# Side-chain changes in a minibinder against a Legionella peptidase A2 domain-containing protein

The target is a peptidase A2 domain-containing protein from Legionella.

Target sequence: MIRKIGLTTLLMTSLFSSNPALSAHENYLTPGVSISYELKPNSPELVTNVSWWPISAECTLGTEEGSTKISVLNSKKSVSINGSKLTPNQKIVLDVKDKQVLAILADSGAQVELINLGEKVIRATCMPLGPNLG

Starting binder sequence: NEELIIAVREMIQSMENELEFAKKGFKEQLSPEKYEKNVSGSEEYTRKKKAEFLEIIKILEEQQ

Folding the sequences together gives this model.
């Protein structure tokens, strides 16, 4: 059980928190919790939906490079990015611009690995929402 | 199986707790229109999943 758990607890708590060495650079999506993180050049960042339900999220990207690229690997379960569904273990490269919004649908437990292929930091701010946002 | 029934009931409680937590976040961060849409969708999804878990409990109780 969760721990005593528990319950909802471990979830995030244990995870987001105090585990800086947890699989390095892991970020969690939870409905109702806005999150901001940085994609440093060539440094992998994991983003995981840890909720019970599939989520939709709108993530706004900020970059000083005008146009740049990010690598997206769907490492667990399934996600869709701007209407394009990825299969498990599929890797794609996206062209992104400053202030671009990515619409992400993520199954419960879905995970992606993001790698900033540019030379300057990309900042991502996401607002995870519930199912059926459309 | 009593232990399984307890575990499923705890899963139901966890889903309900997550919904209430999410609703607070939605209320603080979304416009009223987006709030209502997101709460409605989240509540409907939670209701459906809860019904599925309750059916599992019913089956487990019939096996005791």

All structures here are models, and every effect on binding is predicted from them rather than measured.

## Step 1: Glu18→Gln, Gly25→Arg and Tyr45→Trp

Glu18→Gln, Gly25→Arg and Tyr45→Trp in the binder: a predicted improvement on the starting design. On helix 1, Gln18 keeps the hydrogen bond to the backbone of target Trp52 and adds contact with target Trp53, while Arg25 bonds to the backbone of target Gly32, which glycine only grazed. On helix 2, Trp45 covers target Trp53, Pro54 and Pro131 as tyrosine did, and also reaches target Trp52.

Together these gains appear to outweigh the loss of some packing on target Met127 and of the salt bridge from binder Lys34 to target Glu58. This design becomes the incumbent.

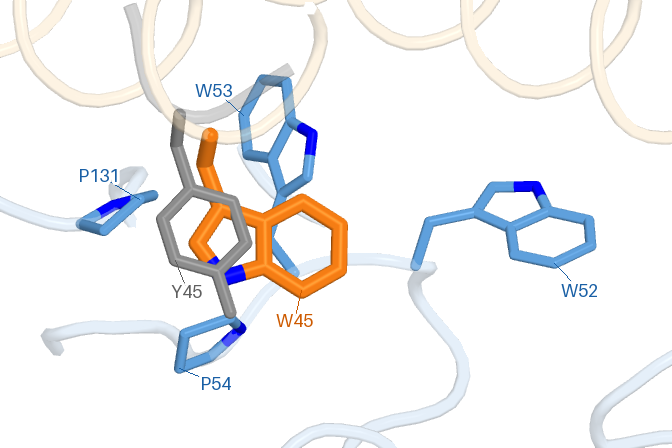
Tyr45→Trp beside target Trp52, Trp53, Pro54 and Pro131, with the old side chain gray, the new one orange and target residues blue. These views use one predicted model apiece and draw its polar contacts as dashes; some don't hold up in repeat predictions, and the text doesn't count them.

## Step 2: Leu19→Ile and Ala22→Ser

For Leu19→Ile with Ala22→Ser, the prediction is weaker binding than the incumbent's. Both helix 1 positions still touch target Trp53, and Ser22 adds a hydrogen bond to the backbone of target Pro31. Isoleucine's branching may fit the indole less well, or a hydroxyl may be costly in this nonpolar spot. Neither change is kept.

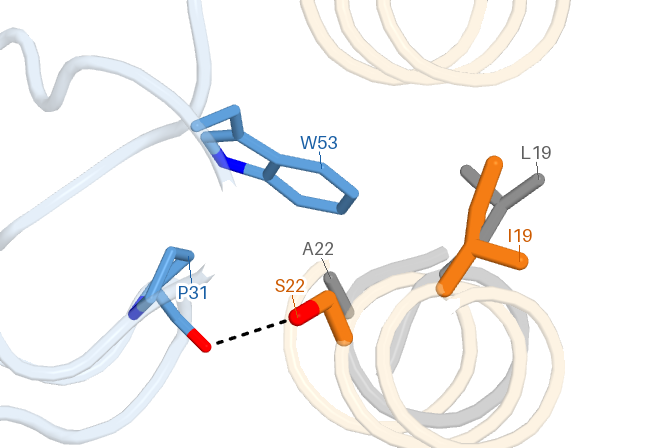
Leu19→Ile and Ala22→Ser with target Pro31 and Trp53.

## Step 3: Met15→Trp and Leu19→Asp

The binder takes Met15→Trp and Leu19→Asp, and what follows is a large drop in predicted binding. In the incumbent, Met15 lies against target Trp52 and Leu19 against target Trp53. The variant cannot be placed reliably, so its contacts are unknown. A carboxylate buried against an indole or crowding by the new tryptophan could each be responsible. The incumbent stands.

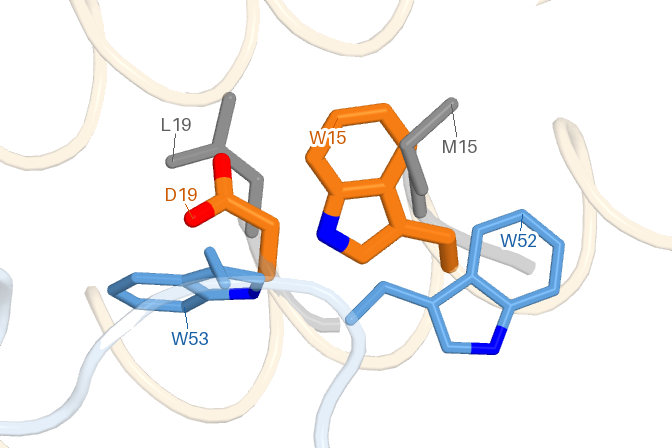
Met15→Trp and Leu19→Asp with target Trp52 and Trp53.

## Step 4: Leu4→Trp, Phe21→Val and Ser40→Leu

With Leu4→Trp, Phe21→Val and Ser40→Leu in place, modelled binding is weaker than the incumbent's. Binder positions 4 and 40 hardly engage the target before or after. Val21 loses phenylalanine's contact with target Val33, and binder Arg25 picks up that contact while giving up its bond to target Gly32. This rearrangement may be the cost, though effects of the other changes on the binder's fold cannot be excluded. All three are dropped.

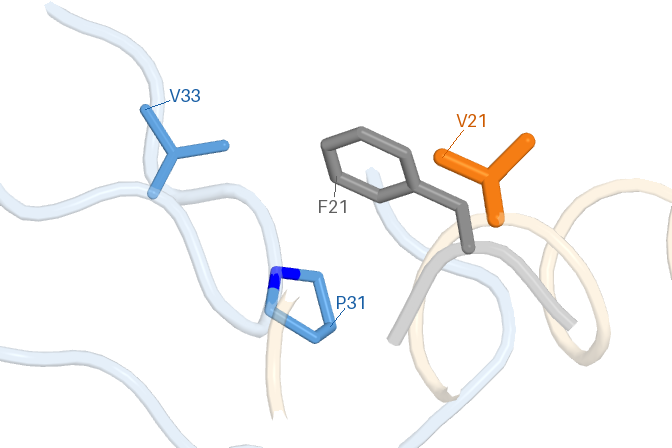
Phe21→Val with target Pro31 and Val33.

## Step 5: Glu3→Tyr and Gln18→Arg

Glu3→Tyr and Gln18→Arg against this target: a large predicted impairment. Glu3 has no lasting contact, whereas Gln18 sits against target Ser51, Trp52 and Trp53, so suspicion falls on the long, charged arginine. There is no dependable model of the complex to confirm this, and the pair is discarded.

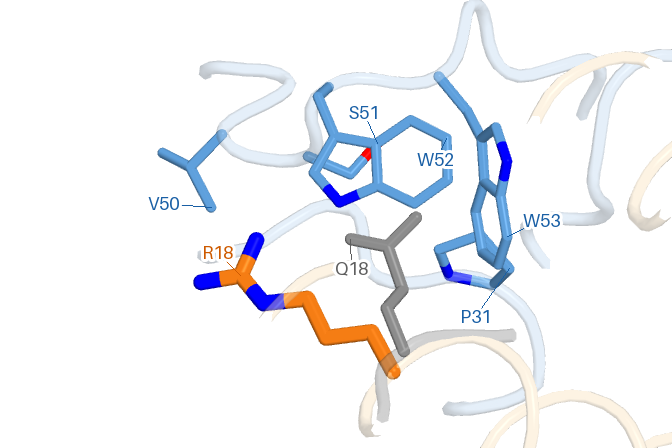
Gln18→Arg with target Pro31, Val50, Ser51, Trp52 and Trp53.

## Step 6: Phe26→Tyr

For Phe26→Tyr, computed binding is essentially unchanged. The helix 1 ring stays on target Gly32 and Leu129, loses target Pro31 and gains a hydrogen bond to the backbone of target Gly130. A backbone bond also appears between binder Ser42 and target Pro131. The polar gains may simply balance the lost packing and the cost of taking a hydroxyl out of water. Phe26 stays.

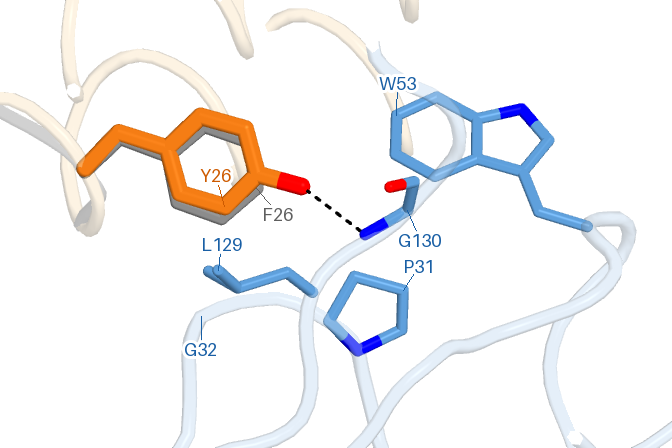
Phe26→Tyr with target Pro31, Gly32, Trp53, Leu129 and Gly130, the old binder overlaid on the new pose.

## Step 7: Gln18→Trp and Ser42→Trp

The binder receives Gln18→Trp and Ser42→Trp, and predicted binding falls sharply. Both original residues touch target Trp53, from helix 1 and helix 2 respectively. Two more indoles may overcrowd that ring, but the variant finds no trustworthy placement, and neither change can be singled out. The incumbent is retained.

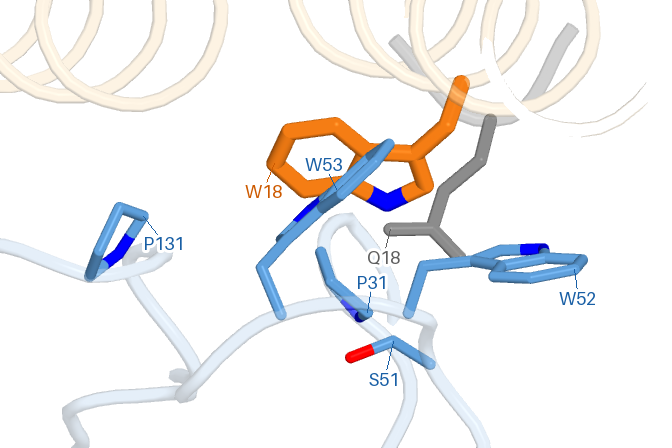
Gln18→Trp with target Pro31, Ser51, Trp52, Trp53 and Pro131.

## Step 8: Ser42→Met

With Ser42→Met alone, binding is predicted to be far stronger than the incumbent's. Serine touched only target Trp53. Methionine keeps that contact, extends to target Pro31, Gly130 and Pro131, and makes a backbone hydrogen bond to the same tryptophan. Its flexible, nonpolar chain seems to fill a space between the target's loops that serine left empty.

Binder Met15 now reaches target Trp53 too, while binder Ser14 lets go of target Trp52 and binder Gln18 of target Ser51. Met42 is carried forward.

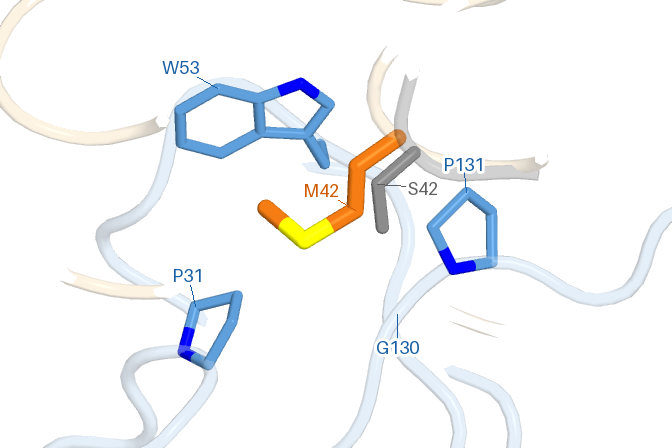
Ser42→Met among target Pro31, Trp53, Gly130 and Pro131.

## Step 9: Met42→Ala

Met42→Ala in the new incumbent: a large predicted loss. Alanine touches only target Trp53, and binder Ser14, Met15 and Gln18 revert to their earlier contacts. Since alanine also lacks serine's hydroxyl, methionine's advantage probably comes from its reach more than from removing a polar group. Met42 remains.

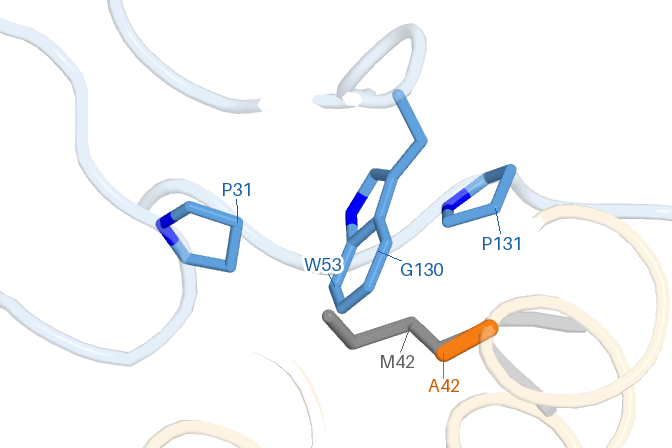
Met42→Ala among target Pro31, Trp53, Gly130 and Pro131.

## Step 10: Leu19→Trp and Gly41→Ile

For Leu19→Trp with Gly41→Ile, the prediction is weakened binding. Trp19 still meets target Trp53, and Ile41 on helix 2 rests on target Pro131 and Leu133, where glycine only brushed the proline. However, binder Met42 loses its backbone bond to target Trp53. The extra bulk may disturb the central fit more than it helps at the edge, and the pair is set aside.

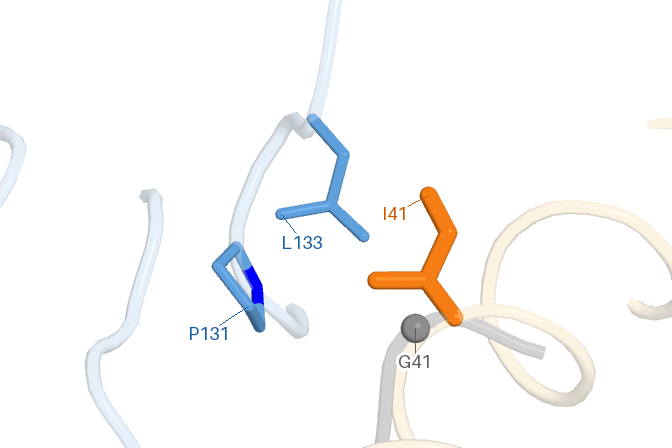
Gly41→Ile beside target Pro131 and Leu133.

## Step 11: Leu30→Gly, Gly41→Tyr and Met42→Tyr

The binder is changed by Leu30→Gly, Gly41→Tyr and Met42→Tyr, and a severe decline in computed binding follows. Gly30, in the binder's loop, gives up leucine's contact with target Leu129. Tyr41 meets target Pro131, while Tyr42 holds target Pro31 and Trp53 but misses target Gly130 and Pro131. The binder shifts, and its Arg25 loses the bond to target Gly32. A rigid ring may be unable to follow methionine's path, though the other changes could matter as much. None is kept.

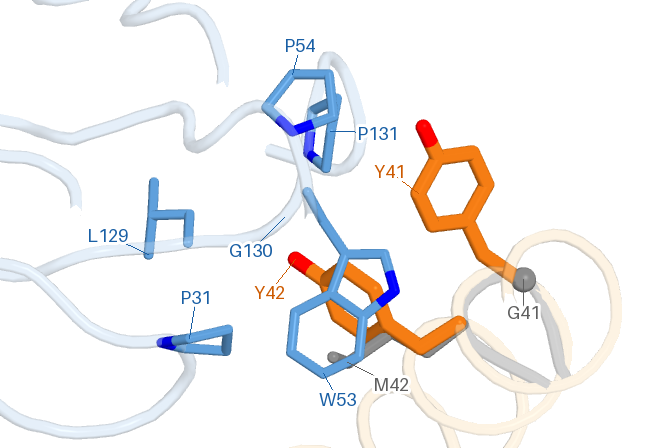
Gly41→Tyr and Met42→Tyr with target Pro31, Trp53, Pro54 and Leu129 to Pro131, the old binder overlaid on the new pose.

## Step 12: Arg25→Lys and Phe53→Met

With Arg25→Lys and Phe53→Met in the binder, expected binding is about the same as the incumbent's. Lys25 stays against target Gly32 without arginine's hydrogen bond, and binder Met53 on helix 2 touches target Trp52 as phenylalanine did. Both sites seem to tolerate similar chemistry, unless opposing effects cancel. The incumbent is unchanged.

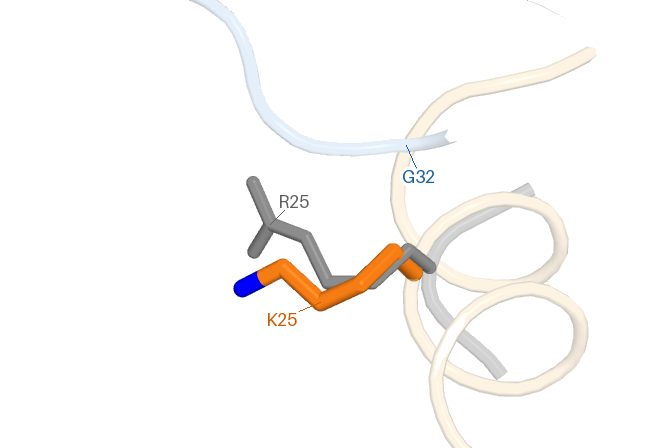
Arg25→Lys beside target Gly32.

## Step 13: Phe21→Gln and Gly41→Ala

Phe21→Gln and Gly41→Ala together: a predicted improvement. Ala41 sets its methyl on target Pro131 and should also favor the helix more than glycine does. Gln21 leaves target Val33 to binder Arg25, whose hydrogen bond moves from the backbone of target Gly32 to that of target Pro31. Binder Gln29 trades packing on target Met127 for target Gly32.

Neither change is tested alone, but the ring at position 21 looks dispensable here, so its loss may not explain step 4 by itself. Both changes enter the incumbent.

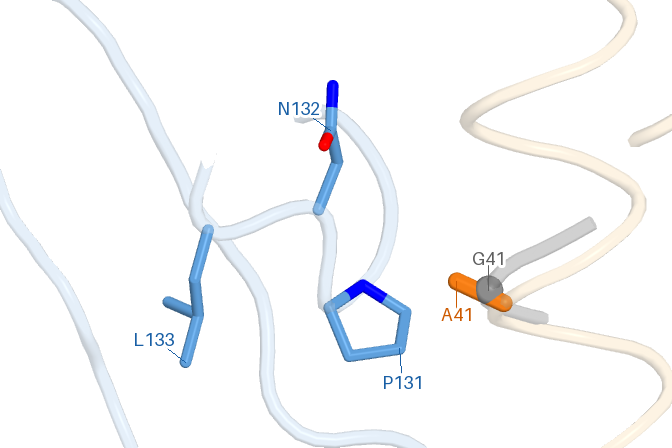
Gly41→Ala with target Pro131, Asn132 and Leu133.

## Step 14: Arg25→Tyr, Asn38→His and Ala41→Asp

For Arg25→Tyr, Asn38→His and Ala41→Asp, modelled binding is much weakened. Tyr25 still covers target Gly32 and Val33 but lacks the bond to target Pro31. On helix 2, His38 exchanges asparagine's bond to the backbone of target Gly130 for contact with target Leu129, and Asp41 leaves target Pro131 to bond with the backbone of target Leu133. Binder Met42 also loses its bond to target Trp53. The new contacts apparently cannot replace the old, and the changes are rejected.

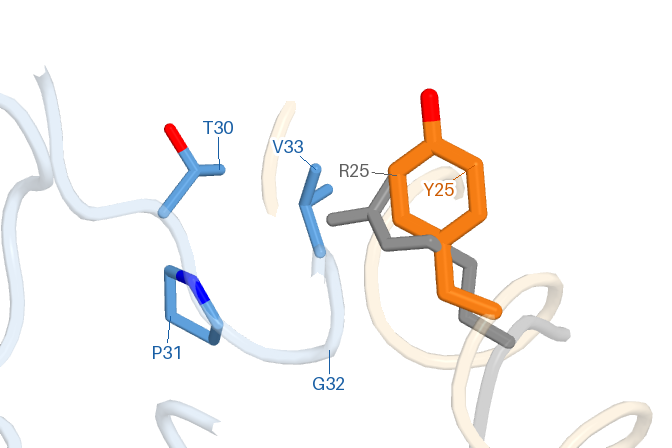
Arg25→Tyr with target Thr30, Pro31, Gly32 and Val33.

## Step 15: Met15→Phe and Asn38→Lys

The binder takes Met15→Phe and Asn38→Lys, and the predicted result is far weaker binding. Phe15 still touches target Trp52 and Trp53. Lys38 replaces the bond to target Gly130 with bonds to target Asn132 and the backbone of target Leu129 and Pro131, while binder Leu30 comes off target Leu129. These contacts do not readily explain so large a loss. The incumbent holds.

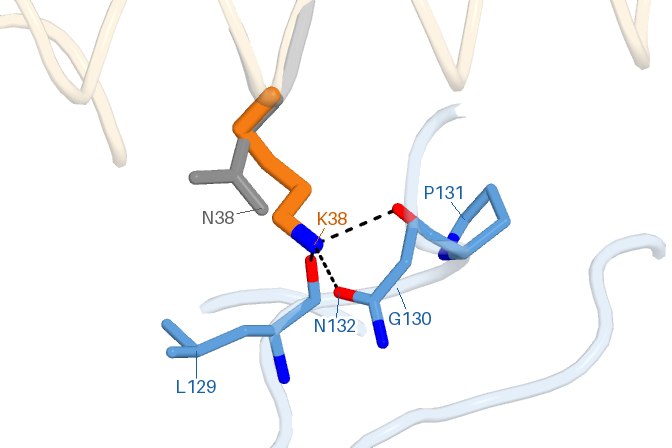
Asn38→Lys with target Leu129, Gly130, Pro131 and Asn132, the old binder overlaid on the new pose.

## Step 16: Leu19→Val and Lys37→Ser

With Leu19→Val and Lys37→Ser in place, computed binding is far weaker than the incumbent's. Lys37 had no stable contact, and Ser37 only grazes target Asn132. Val19 still touches target Trp53, but binder Met15 slips off that ring, and binder Met42 loses both its bond to it and its contact with target Gly130. The shorter valine may loosen the surrounding cluster. Neither change is adopted.

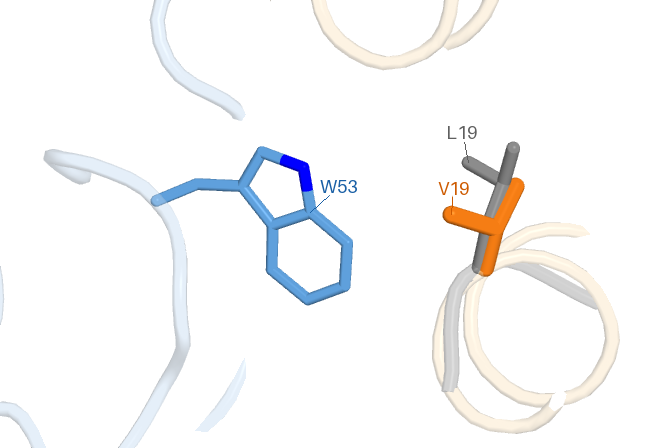
Leu19→Val beside target Trp53, the old binder overlaid on the new pose.

## The final design and what the target wants

The best design carries Glu18→Gln, Phe21→Gln, Gly25→Arg, Gly41→Ala, Ser42→Met and Tyr45→Trp. It is predicted to bind far better than the start, with a confidently modelled interface.

Final binder sequence: NEELIIAVREMIQSMENQLEQAKKRFKEQLSPEKYEKNVSAMEEWTRKKKAEFLEIIKILEEQQ

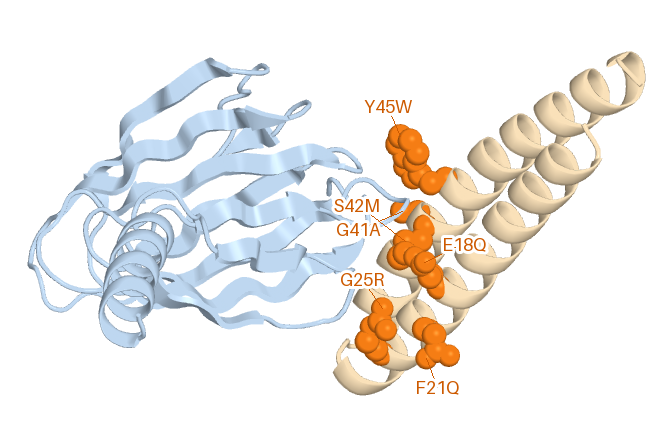
The final complex, with the target pale blue, the binder pale orange and side chains that differ from the start as orange spheres.

The predictions favor a close, largely nonpolar fit around target Trp52 and Trp53. Binder Met11, Met15 and Phe53 cover the former, and binder Met15, Gln18, Leu19 and Met42 surround the latter, with a hydrogen bond from binder Thr46. The clearest preference is for a long, flexible, hydrophobic side chain at binder position 42, where methionine far outdoes serine and alanine.

Around this core, the favored binder has an aromatic ring at 26 and leucine at 30 on target Leu129, with a small alanine at 41 and tryptophan at 45 on target Pro131. A long basic residue at 25 lies along target Gly32, and asparagine at 38 bonds to the backbone of target Gly130.

The predictions argue against shrinking binder Met42. Less certainly, because these changes came with others, they disfavor replacing binder Leu19 or Asn38, placing arginine or tryptophan at 18, and putting aromatic rings at 15 or 42. An added hydrogen bond is no assurance of better predicted binding, and preserving the fit around target Trp53 appears to matter more.